# Mutational analysis of a nanobody designed against YlqD

The target was the YlqD protein from Salsuginibacillus.

Target sequence, possibly a single domain: MKIKKQAVVKQVLTPSYREKLNEELETKRRRLQTEIEQLEFQLQQRIKENSDPKRRRFLKEKYEKEMKERKEKIERSSFQASRIEALPDDTELPVDRVDVEAHVEVGDVWDDVYQEDEIIVEDGRVKAIRKRGET

Starting nanobody, numbered sequentially along the chain: QVQLVESGGGLVQAGGSLRLSCAASGYTSDILDMGWYRQAPGKERELVAGIIIATDTTYYADSVKGRFTISRDNAKNTVYLQMNSLKPEDTAVYYCAALTLFELFDDYWGQGTQVTVSS

Folding the sequences together gives this model.
Amino acid sequence: MKIKKQAVVKQVLTPSYREKLNEELETKRRRLQTEIEQLEFQLQQRIKENSDPKRRRFLKEKYEKEMKERKEKIERSSFQASRIEALPDDTELPVDRVDVEAHVEVGDVWDDVYQEDEIIVEDGRVKAIRKRGET
Amino acid sequence: QVQLVESGGGLVQAGGSLRLSCAASGYTSDILDMGWYRQAPGKERELVAGIIIATDTTYYADSVKGRFTISRDNAKNTVYLQMNSLKPEDTAVYYCAALTLFELFDDYWGQGTQVTVSS
């Protein structure tokens, strides 16, 4: 009888993969910085269109909240970068889960059948497939 | 899909000790590292201590080195921060954080636990 289970995909932290991760974080940071600049520009335009002090205060608070949220995301991306930098080379990093098929027969040990498999990928190639908990 | 719950915060006199706990649940095998961060009123959130799960390698901010110790219980997916020789400047909300790479650079944060050190 066939059942579905999951396998965890792990990427080996090679110099190439480390560079890819850092590039993706930098792209995220730059996008957020651009969004902050756009919000600042939009706020200035909206203030020009409104002379009422209560309306101006509301607009400022609204836009400053949006900008603060993006500044916090930039700060968190710096924490993420530092944590990734601290990881040792060749660490196997869990990055995804995929569906796989398993065959189950009468008499099988259930935990052995349902145990997650690990698919180890190194620079685009499957390096190993093993059961979770095996080294 | 990781959930973090902090506990162990409170009020303590300077020179005292507290132990914070962070219990992780959900897809805990996806966690690459766990750590403690803190934020005092009007200040930016800052690293306190962290541990890399694969190697049990620990790291600390200079301001807490020698006073704080991070550790974990593998069986319970729980990370501890032992805080000794507490100072008023250690007063902050302490957050547990976990890093995963699922959906590119996911991190997970607890709700925070208040630590107040009176002089």

All structures and changes in binding described here were predicted by a computational model, and none was measured.

## 1. Leu101Trp

With Leu101Trp in CDR3, the nanobody ranked lower than the starting design, which remained the parent sequence. Leucine had rested against a hydrophobic patch formed by target Leu21, Leu93 and Val95. The variant could not be placed reliably, so its contacts were unknown, but the indole ring may have been too bulky for this site.

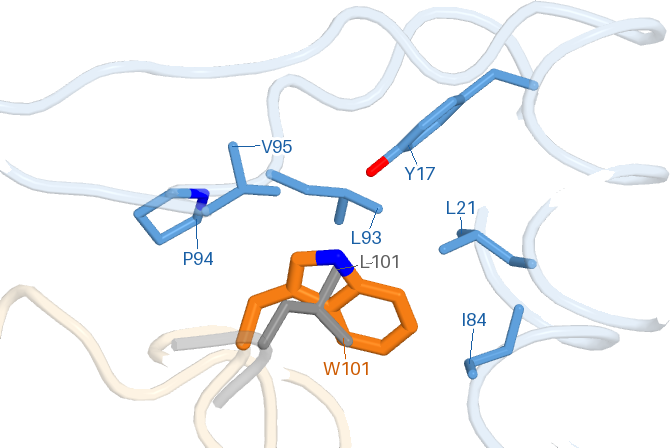
Leu101Trp near target Leu21, Leu93 and Val95, with the old side chain in gray, the new one in orange and target residues in blue. Dashes in these pictures mark polar contacts in a single prediction; the description keeps to bonds found in a majority of the models.

## 2. Asp33Ser

Computed binding went down with the CDR1 mutation Asp33Ser, and it was not kept. Aspartate had lain against target Arg83 and formed a salt bridge with it. No dependable complex was predicted for the variant, although a short, neutral serine would be unable to replace that charge pairing.

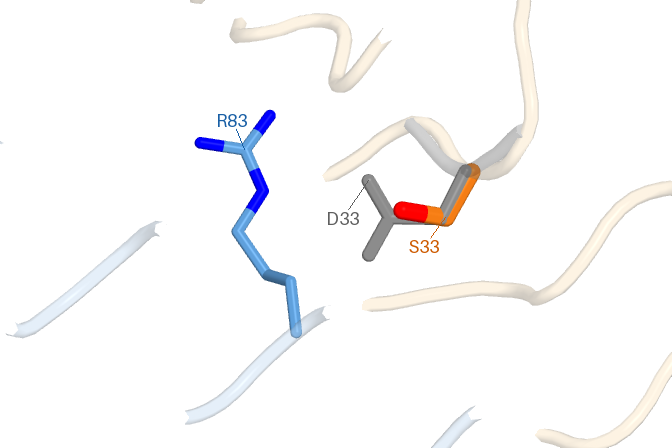
Asp33Ser beside target Arg83, with the variant superposed on the parent's pose.

## 3. Tyr59Asp, Phe102Ile and Asp107Arg

Together, Tyr59Asp, Phe102Ile and Asp107Arg underperformed in silico by a wide margin and were discarded. In the parent sequence, Tyr59 in CDR2 grazed target Arg83. In CDR3, Phe102 covered target Pro94, Val95 and Asp96, and Asp107 hydrogen-bonded to target Gln80. The variant's placement was uncertain. Losing the ring at 102 and bringing a positive charge toward an arginine-bearing helix were both plausible costs, but neither was isolated.

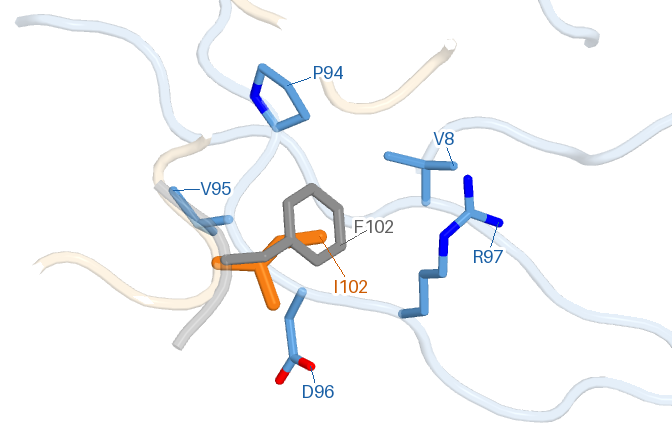
Phe102Ile with target Pro94, Val95, Asp96 and Arg97.

## 4. Asp30Trp

The Asp30Trp variant ranked below the parent sequence and was set aside. This CDR1 aspartate had formed a salt bridge with Arg97 on a target strand. The model gave no trustworthy arrangement for the variant, so it could only be inferred that a large neutral ring was a poor substitute for the carboxylate.

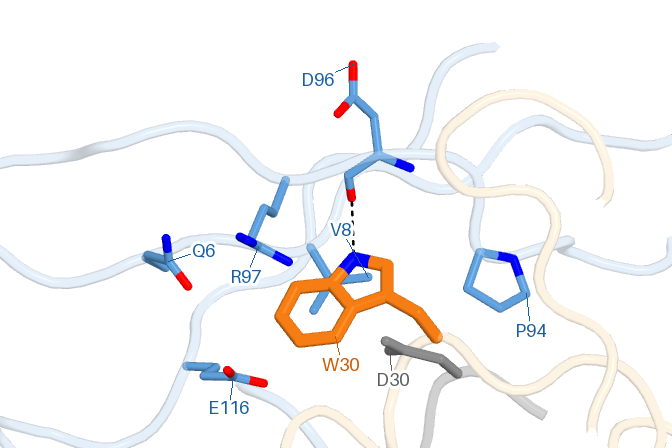
Asp30Trp among target Gln6, Asp96, Arg97 and Glu116.

## 5. Asp107Tyr

Asp107Tyr left computed binding essentially unchanged, and the parent sequence was retained. Like aspartate, tyrosine touched and hydrogen-bonded to target Gln80, and it also lay against target Arg76. Elsewhere, nanobody Leu47 and Tyr59 replaced Tyr37 against target Phe79, while Leu99 lost contact with target Arg83. The gains and losses may have balanced, and a negative charge at 107 appeared dispensable in this pose.

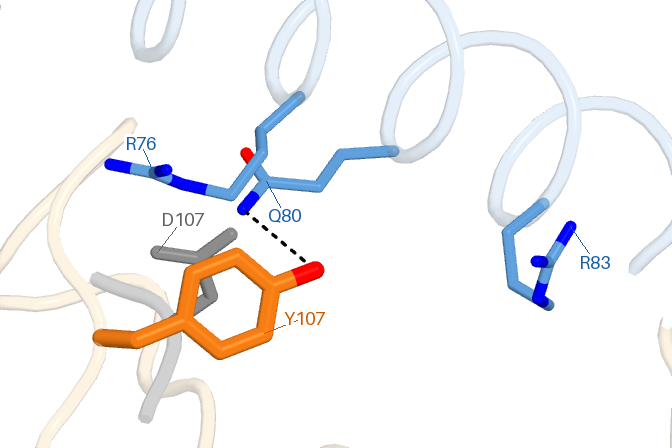
Asp107Tyr beside target Arg76, Gln80 and Arg83.

## 6. Leu32Phe

Computed binding rose sharply with Leu32Phe in CDR1, and this variant became the parent sequence. Leucine had contacted target Leu93 and Pro94. Phenylalanine kept Leu93, left Pro94 and reached Ile84 and Leu87, suggesting that the larger ring better filled the hydrophobic surface between the target's helix and strand.

The pose shifted as well. Nanobody Tyr27 gained a hydrogen bond to target Gln6, Ser29 exchanged target Arg132 for Glu116 as its partner, and Asp33 no longer lay against target Arg83. Some of the benefit may have come from this repositioning.

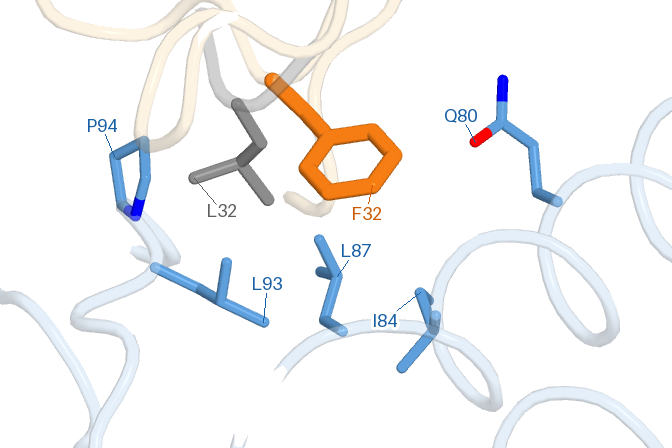
Leu32Phe with target Ile84, Leu87, Leu93 and Pro94.

## 7. Phe32Asp

Phe32Asp underperformed the new parent sequence in silico, so phenylalanine stayed. The nanobody adopted a different pose, in which aspartate touched target Pro94 and the contacts with Ile84, Leu87 and Leu93 were gone. Burying a carboxylate among aliphatic side chains is costly, and the result was consistent with a site that preferred a large nonpolar residue.

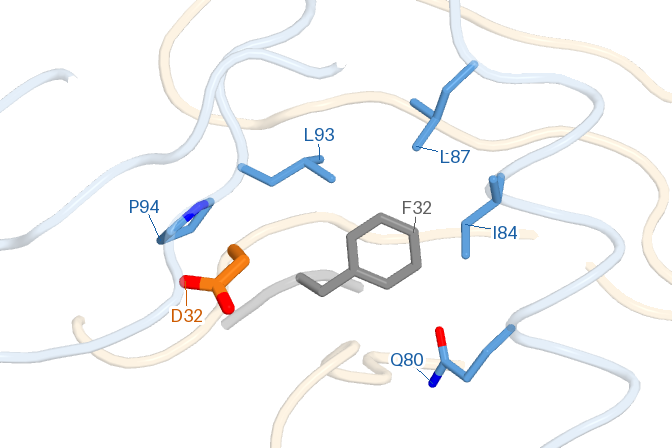
Phe32Asp near target Ile84, Leu87, Leu93 and Pro94.

## 8. Asp33Glu

The Asp33Glu variant ranked higher and was carried forward as the parent sequence. In the pose established by Phe32, Asp33 had hydrogen-bonded to target Gln80 but no longer paired with Arg83. Glutamate kept the hydrogen bond and restored the salt bridge, probably because its extra methylene supplied the necessary reach. Nanobody Ile52 also met target Arg83, whereas Leu47 and Tyr59 left target Phe79. As with serine in step 2, the outcome pointed to the value of an acid that could reach Arg83.

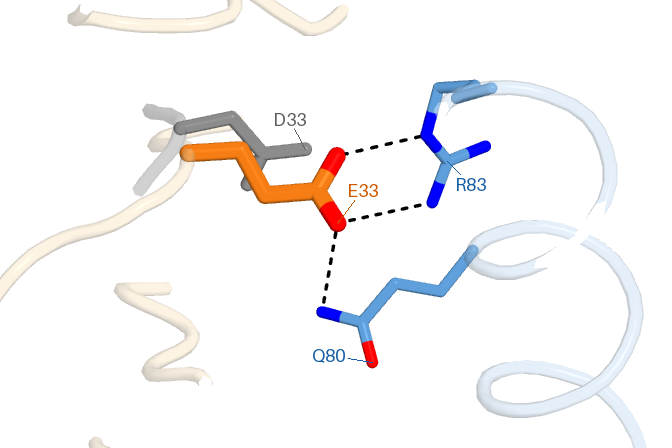
Asp33Glu beside target Gln80 and Arg83.

## 9. Ile52Arg, Thr55Met and Phe105Asn

Combining Ile52Arg, Thr55Met and Phe105Asn sent computed binding steeply down, and none was retained. In CDR2, Ile52 had contacted target Arg83 and Leu87, while Thr55 only brushed target Leu87, Pro88 and Thr91. Phe105 in CDR3 had lain along target Leu21, Glu24, Leu25 and Lys28. The variant had no reliable predicted placement. Asparagine would remove a broad nonpolar contact and arginine might repel Arg83, but the effects could not be separated.

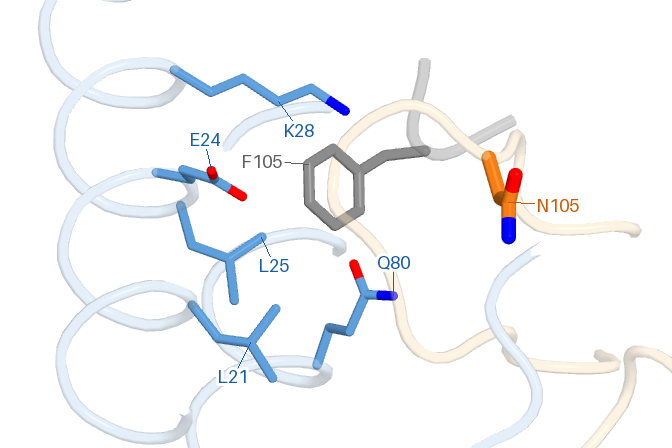
Phe105Asn with target Leu21, Glu24, Leu25 and Lys28.

## 10. Leu99Val

Leu99Val in CDR3 ranked lower and was not adopted. Leucine had made only light contact with target Gln80 and Arg83, and valine retained just the touch on Gln80. Nearby, nanobody Phe32 lost target Ile84, while Phe105 moved from target Lys28 toward Gln80 and Ile84. The shorter, β-branched residue may have altered how the neighboring rings were seated.

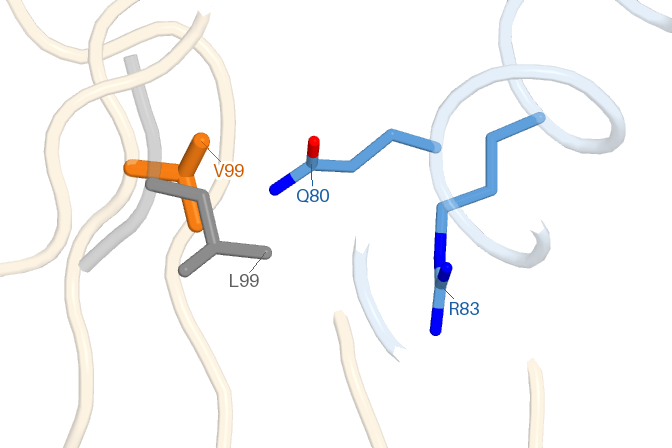
Leu99Val near target Gln80 and Arg83.

## 11. Leu101Gln

A large fall in computed binding followed Leu101Gln, leaving the parent sequence in place. Leucine had contacted target Leu93, whereas glutamine found no consistent partner. The pose shifted, and nanobody Tyr27 and Ser29 lost their hydrogen bonds to target Gln6 and Glu116. Taken with tryptophan in step 1, this suggested that position 101 needed a side chain both hydrophobic and moderate in size.

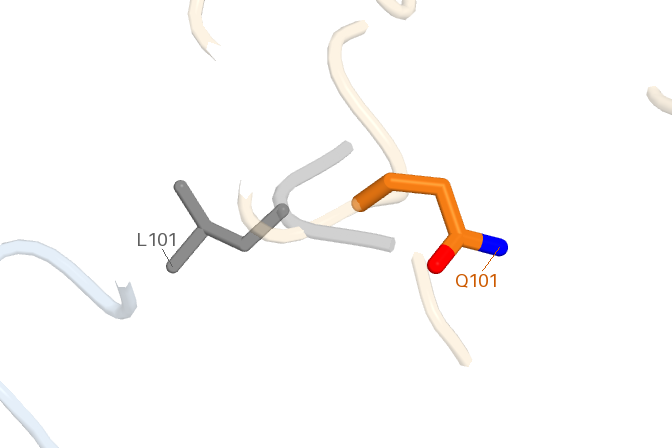
Leu101Gln, with the parent superposed on the new pose and no target residue close enough to be drawn.

## 12. Thr28Ile, Asp30Leu and Leu99Val

The variant carrying Thr28Ile, Asp30Leu and Leu99Val underperformed in silico and was dropped. Neither residue at CDR1 position 28 engaged the target consistently, and Val99 again only skimmed target Gln80. Leu30 lay against target Asp96 and Arg97 in place of the salt bridge to Arg97, while nanobody Phe102 lost target Pro94 and Arg97. Since Leu99Val had already ranked lower alone, the decline could not be assigned to the CDR1 mutations.

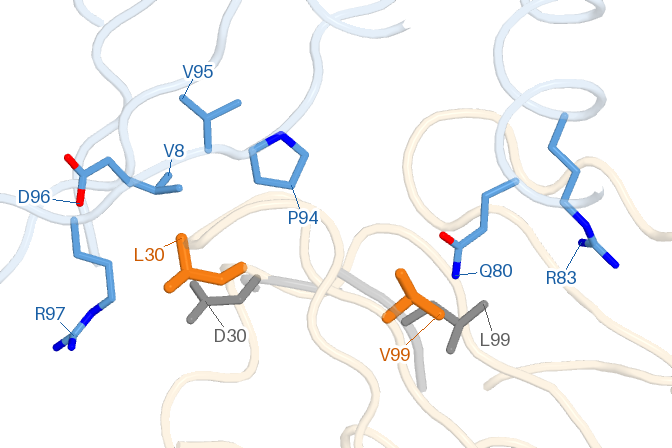
Asp30Leu and Leu99Val with target Gln80, Arg83, Asp96 and Arg97.

## 13. Asp30Leu

On its own, Asp30Leu also ranked below the parent sequence and was not kept. Leucine again traded the salt bridge for nonpolar contact with target Asp96 and Arg97. Nanobody Tyr27 lost its hydrogen bond to target Gln6, and Phe102 withdrew from target Pro94 and Arg97. Together with the tryptophan result, this implied that the charge pair mattered more than added bulk, perhaps because it also held Arg97 in position for Phe102.

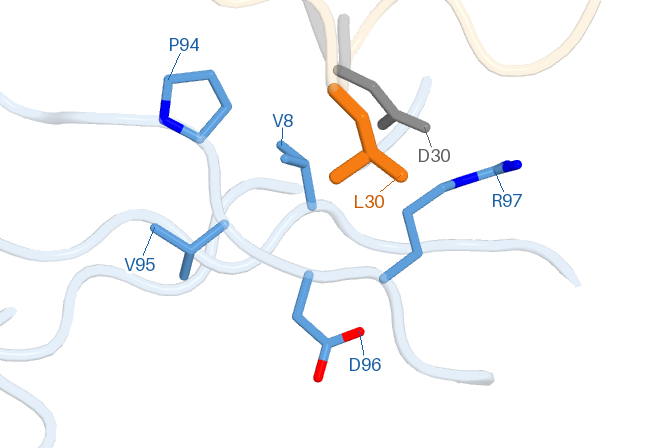
Asp30Leu near target Pro94, Asp96 and Arg97.

## 14. Phe102Leu

Computed binding declined with Phe102Leu, so the parent sequence stood. Phenylalanine had spanned the target strand from Pro94 to Arg97, but leucine reached only Val95 and Asp96. A new contact between nanobody Leu101 and target Val95 did not compensate. Hydrophobicity alone seemed insufficient here, probably because a flat ring covered more of the strand.

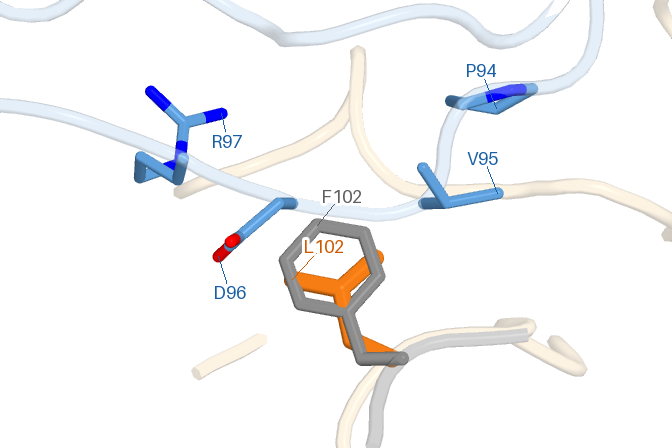
Phe102Leu along target Pro94, Val95, Asp96 and Arg97.

## 15. Asp106Asn

Asp106Asn in CDR3 ranked lower, and aspartate was retained. Neither side chain made a persistent contact with the target, and elsewhere nanobody Leu99 and Leu101 gained contacts with target Gln80 and Val95, respectively. The contacts therefore did not explain the outcome.

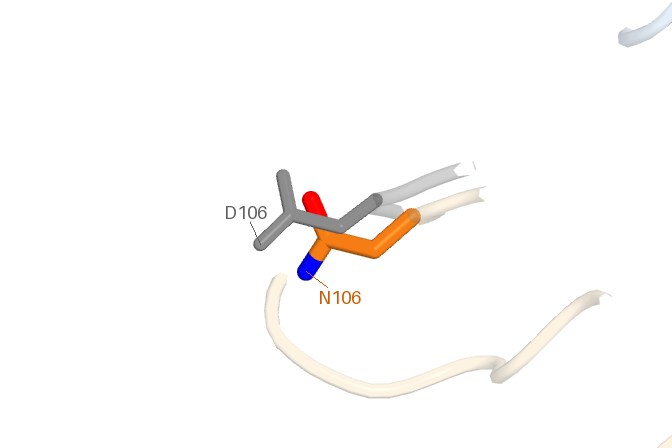
Asp106Asn, with no target residue near enough to be drawn.

## 16. Thr57Ser, Leu104Gly and Asp107Glu

Introduced together, Thr57Ser, Leu104Gly and Asp107Glu outperformed the parent sequence in silico and were all carried forward. Position 57 in CDR2 had no stable target contact before or after, and position 104 in CDR3 stayed in marginal contact with target Lys28. Asp107 had by now formed a salt bridge with target Arg76, which glutamate preserved.

The new interactions arose in the framework, where Lys43 and Arg45 made backbone hydrogen bonds with target Lys68 and Glu72, although Glu44 came near the like-charged target Glu75. A longer acid or a more flexible loop may have let the framework settle against the helix, but no single mutation could be credited.

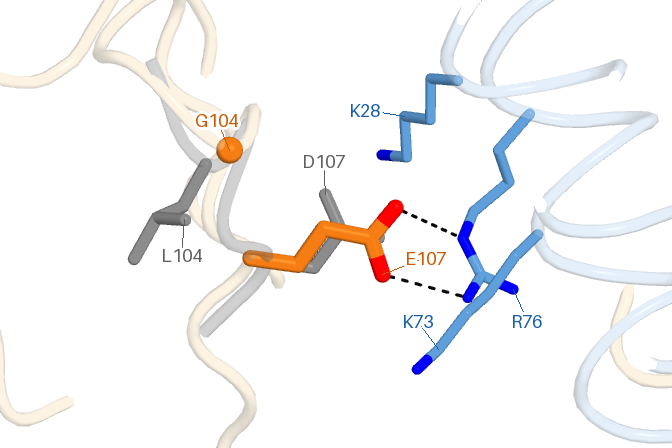
Asp107Glu and Leu104Gly with target Lys28, Lys73 and Arg76.

## 17. Phe102Asp

With Phe102Asp, computed binding went down, and the mutation was not retained. The ring's coverage of target Pro94 through Arg97 shrank to a glancing contact with Val95. CDR1 loosened too, losing the Asp30 salt bridge to target Arg97 and the hydrogen bonds from Tyr27 and Ser29 to target Gln6 and Glu116. Aspartate offered little nonpolar surface and may have been repelled by target Asp96. As with leucine, the result suggested a preference for the aromatic ring.

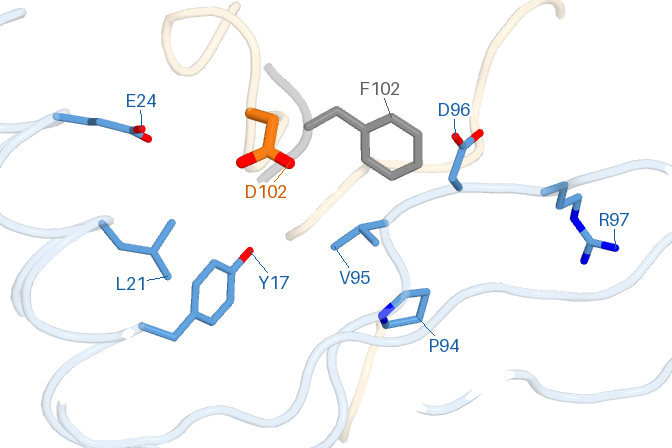
Phe102Asp near target Pro94, Val95, Asp96 and Arg97.

## The final design and what the predictions favored

The highest-ranking design came from step 16 and carried Leu32Phe, Asp33Glu, Thr57Ser, Leu104Gly and Asp107Glu. It far outperformed the starting nanobody in silico, and its interface was predicted with confidence.

Final sequence: QVQLVESGGGLVQAGGSLRLSCAASGYTSDIFEMGWYRQAPGKERELVAGIIIATDSTYYADSVKGRFTISRDNAKNTVYLQMNSLKPEDTAVYYCAALTLFEGFDEYWGQGTQVTVSS

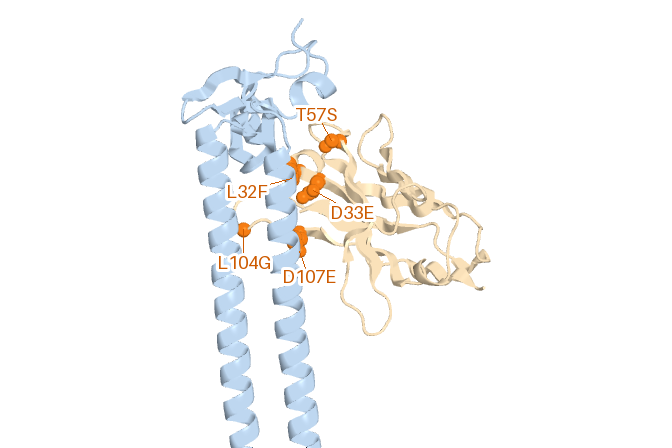
The final complex, with the target in pale blue, the nanobody in pale orange and side chains that differ from the start as orange spheres.

The predictions favored a hydrophobic center with side chains matched in size to their sites. On the nanobody, this meant phenylalanine at 32 against target Ile84, Leu87 and Leu93, leucine at 101 against target Ile84 and Leu93, and phenylalanine at 102 along the target's Pro94 to Arg97 strand. Phe105 covered the target helix from Leu21 to Lys28 and Ile52 met target Leu87, although neither was mutated alone.

Around this center, the model favored acids facing the target's arginines: Asp30 for Arg97 and the longer Glu33 for Arg83. Glu107 paired with target Arg76, but the evidence there was weaker, because glutamate arrived with other mutations and tyrosine had been tolerated in an earlier pose. Hydrogen bonds from Tyr27, Ser29, Tyr59 and the framework backbone completed the rim.

The predictions argued against polar or charged residues at 32, 101 and 102, tryptophan at 101, an aliphatic replacement for the ring at 102, and neutral residues at 30 or 33. They also favored leaving Leu99 and Asp106 unchanged, even though these residues made little or no direct contact with the target.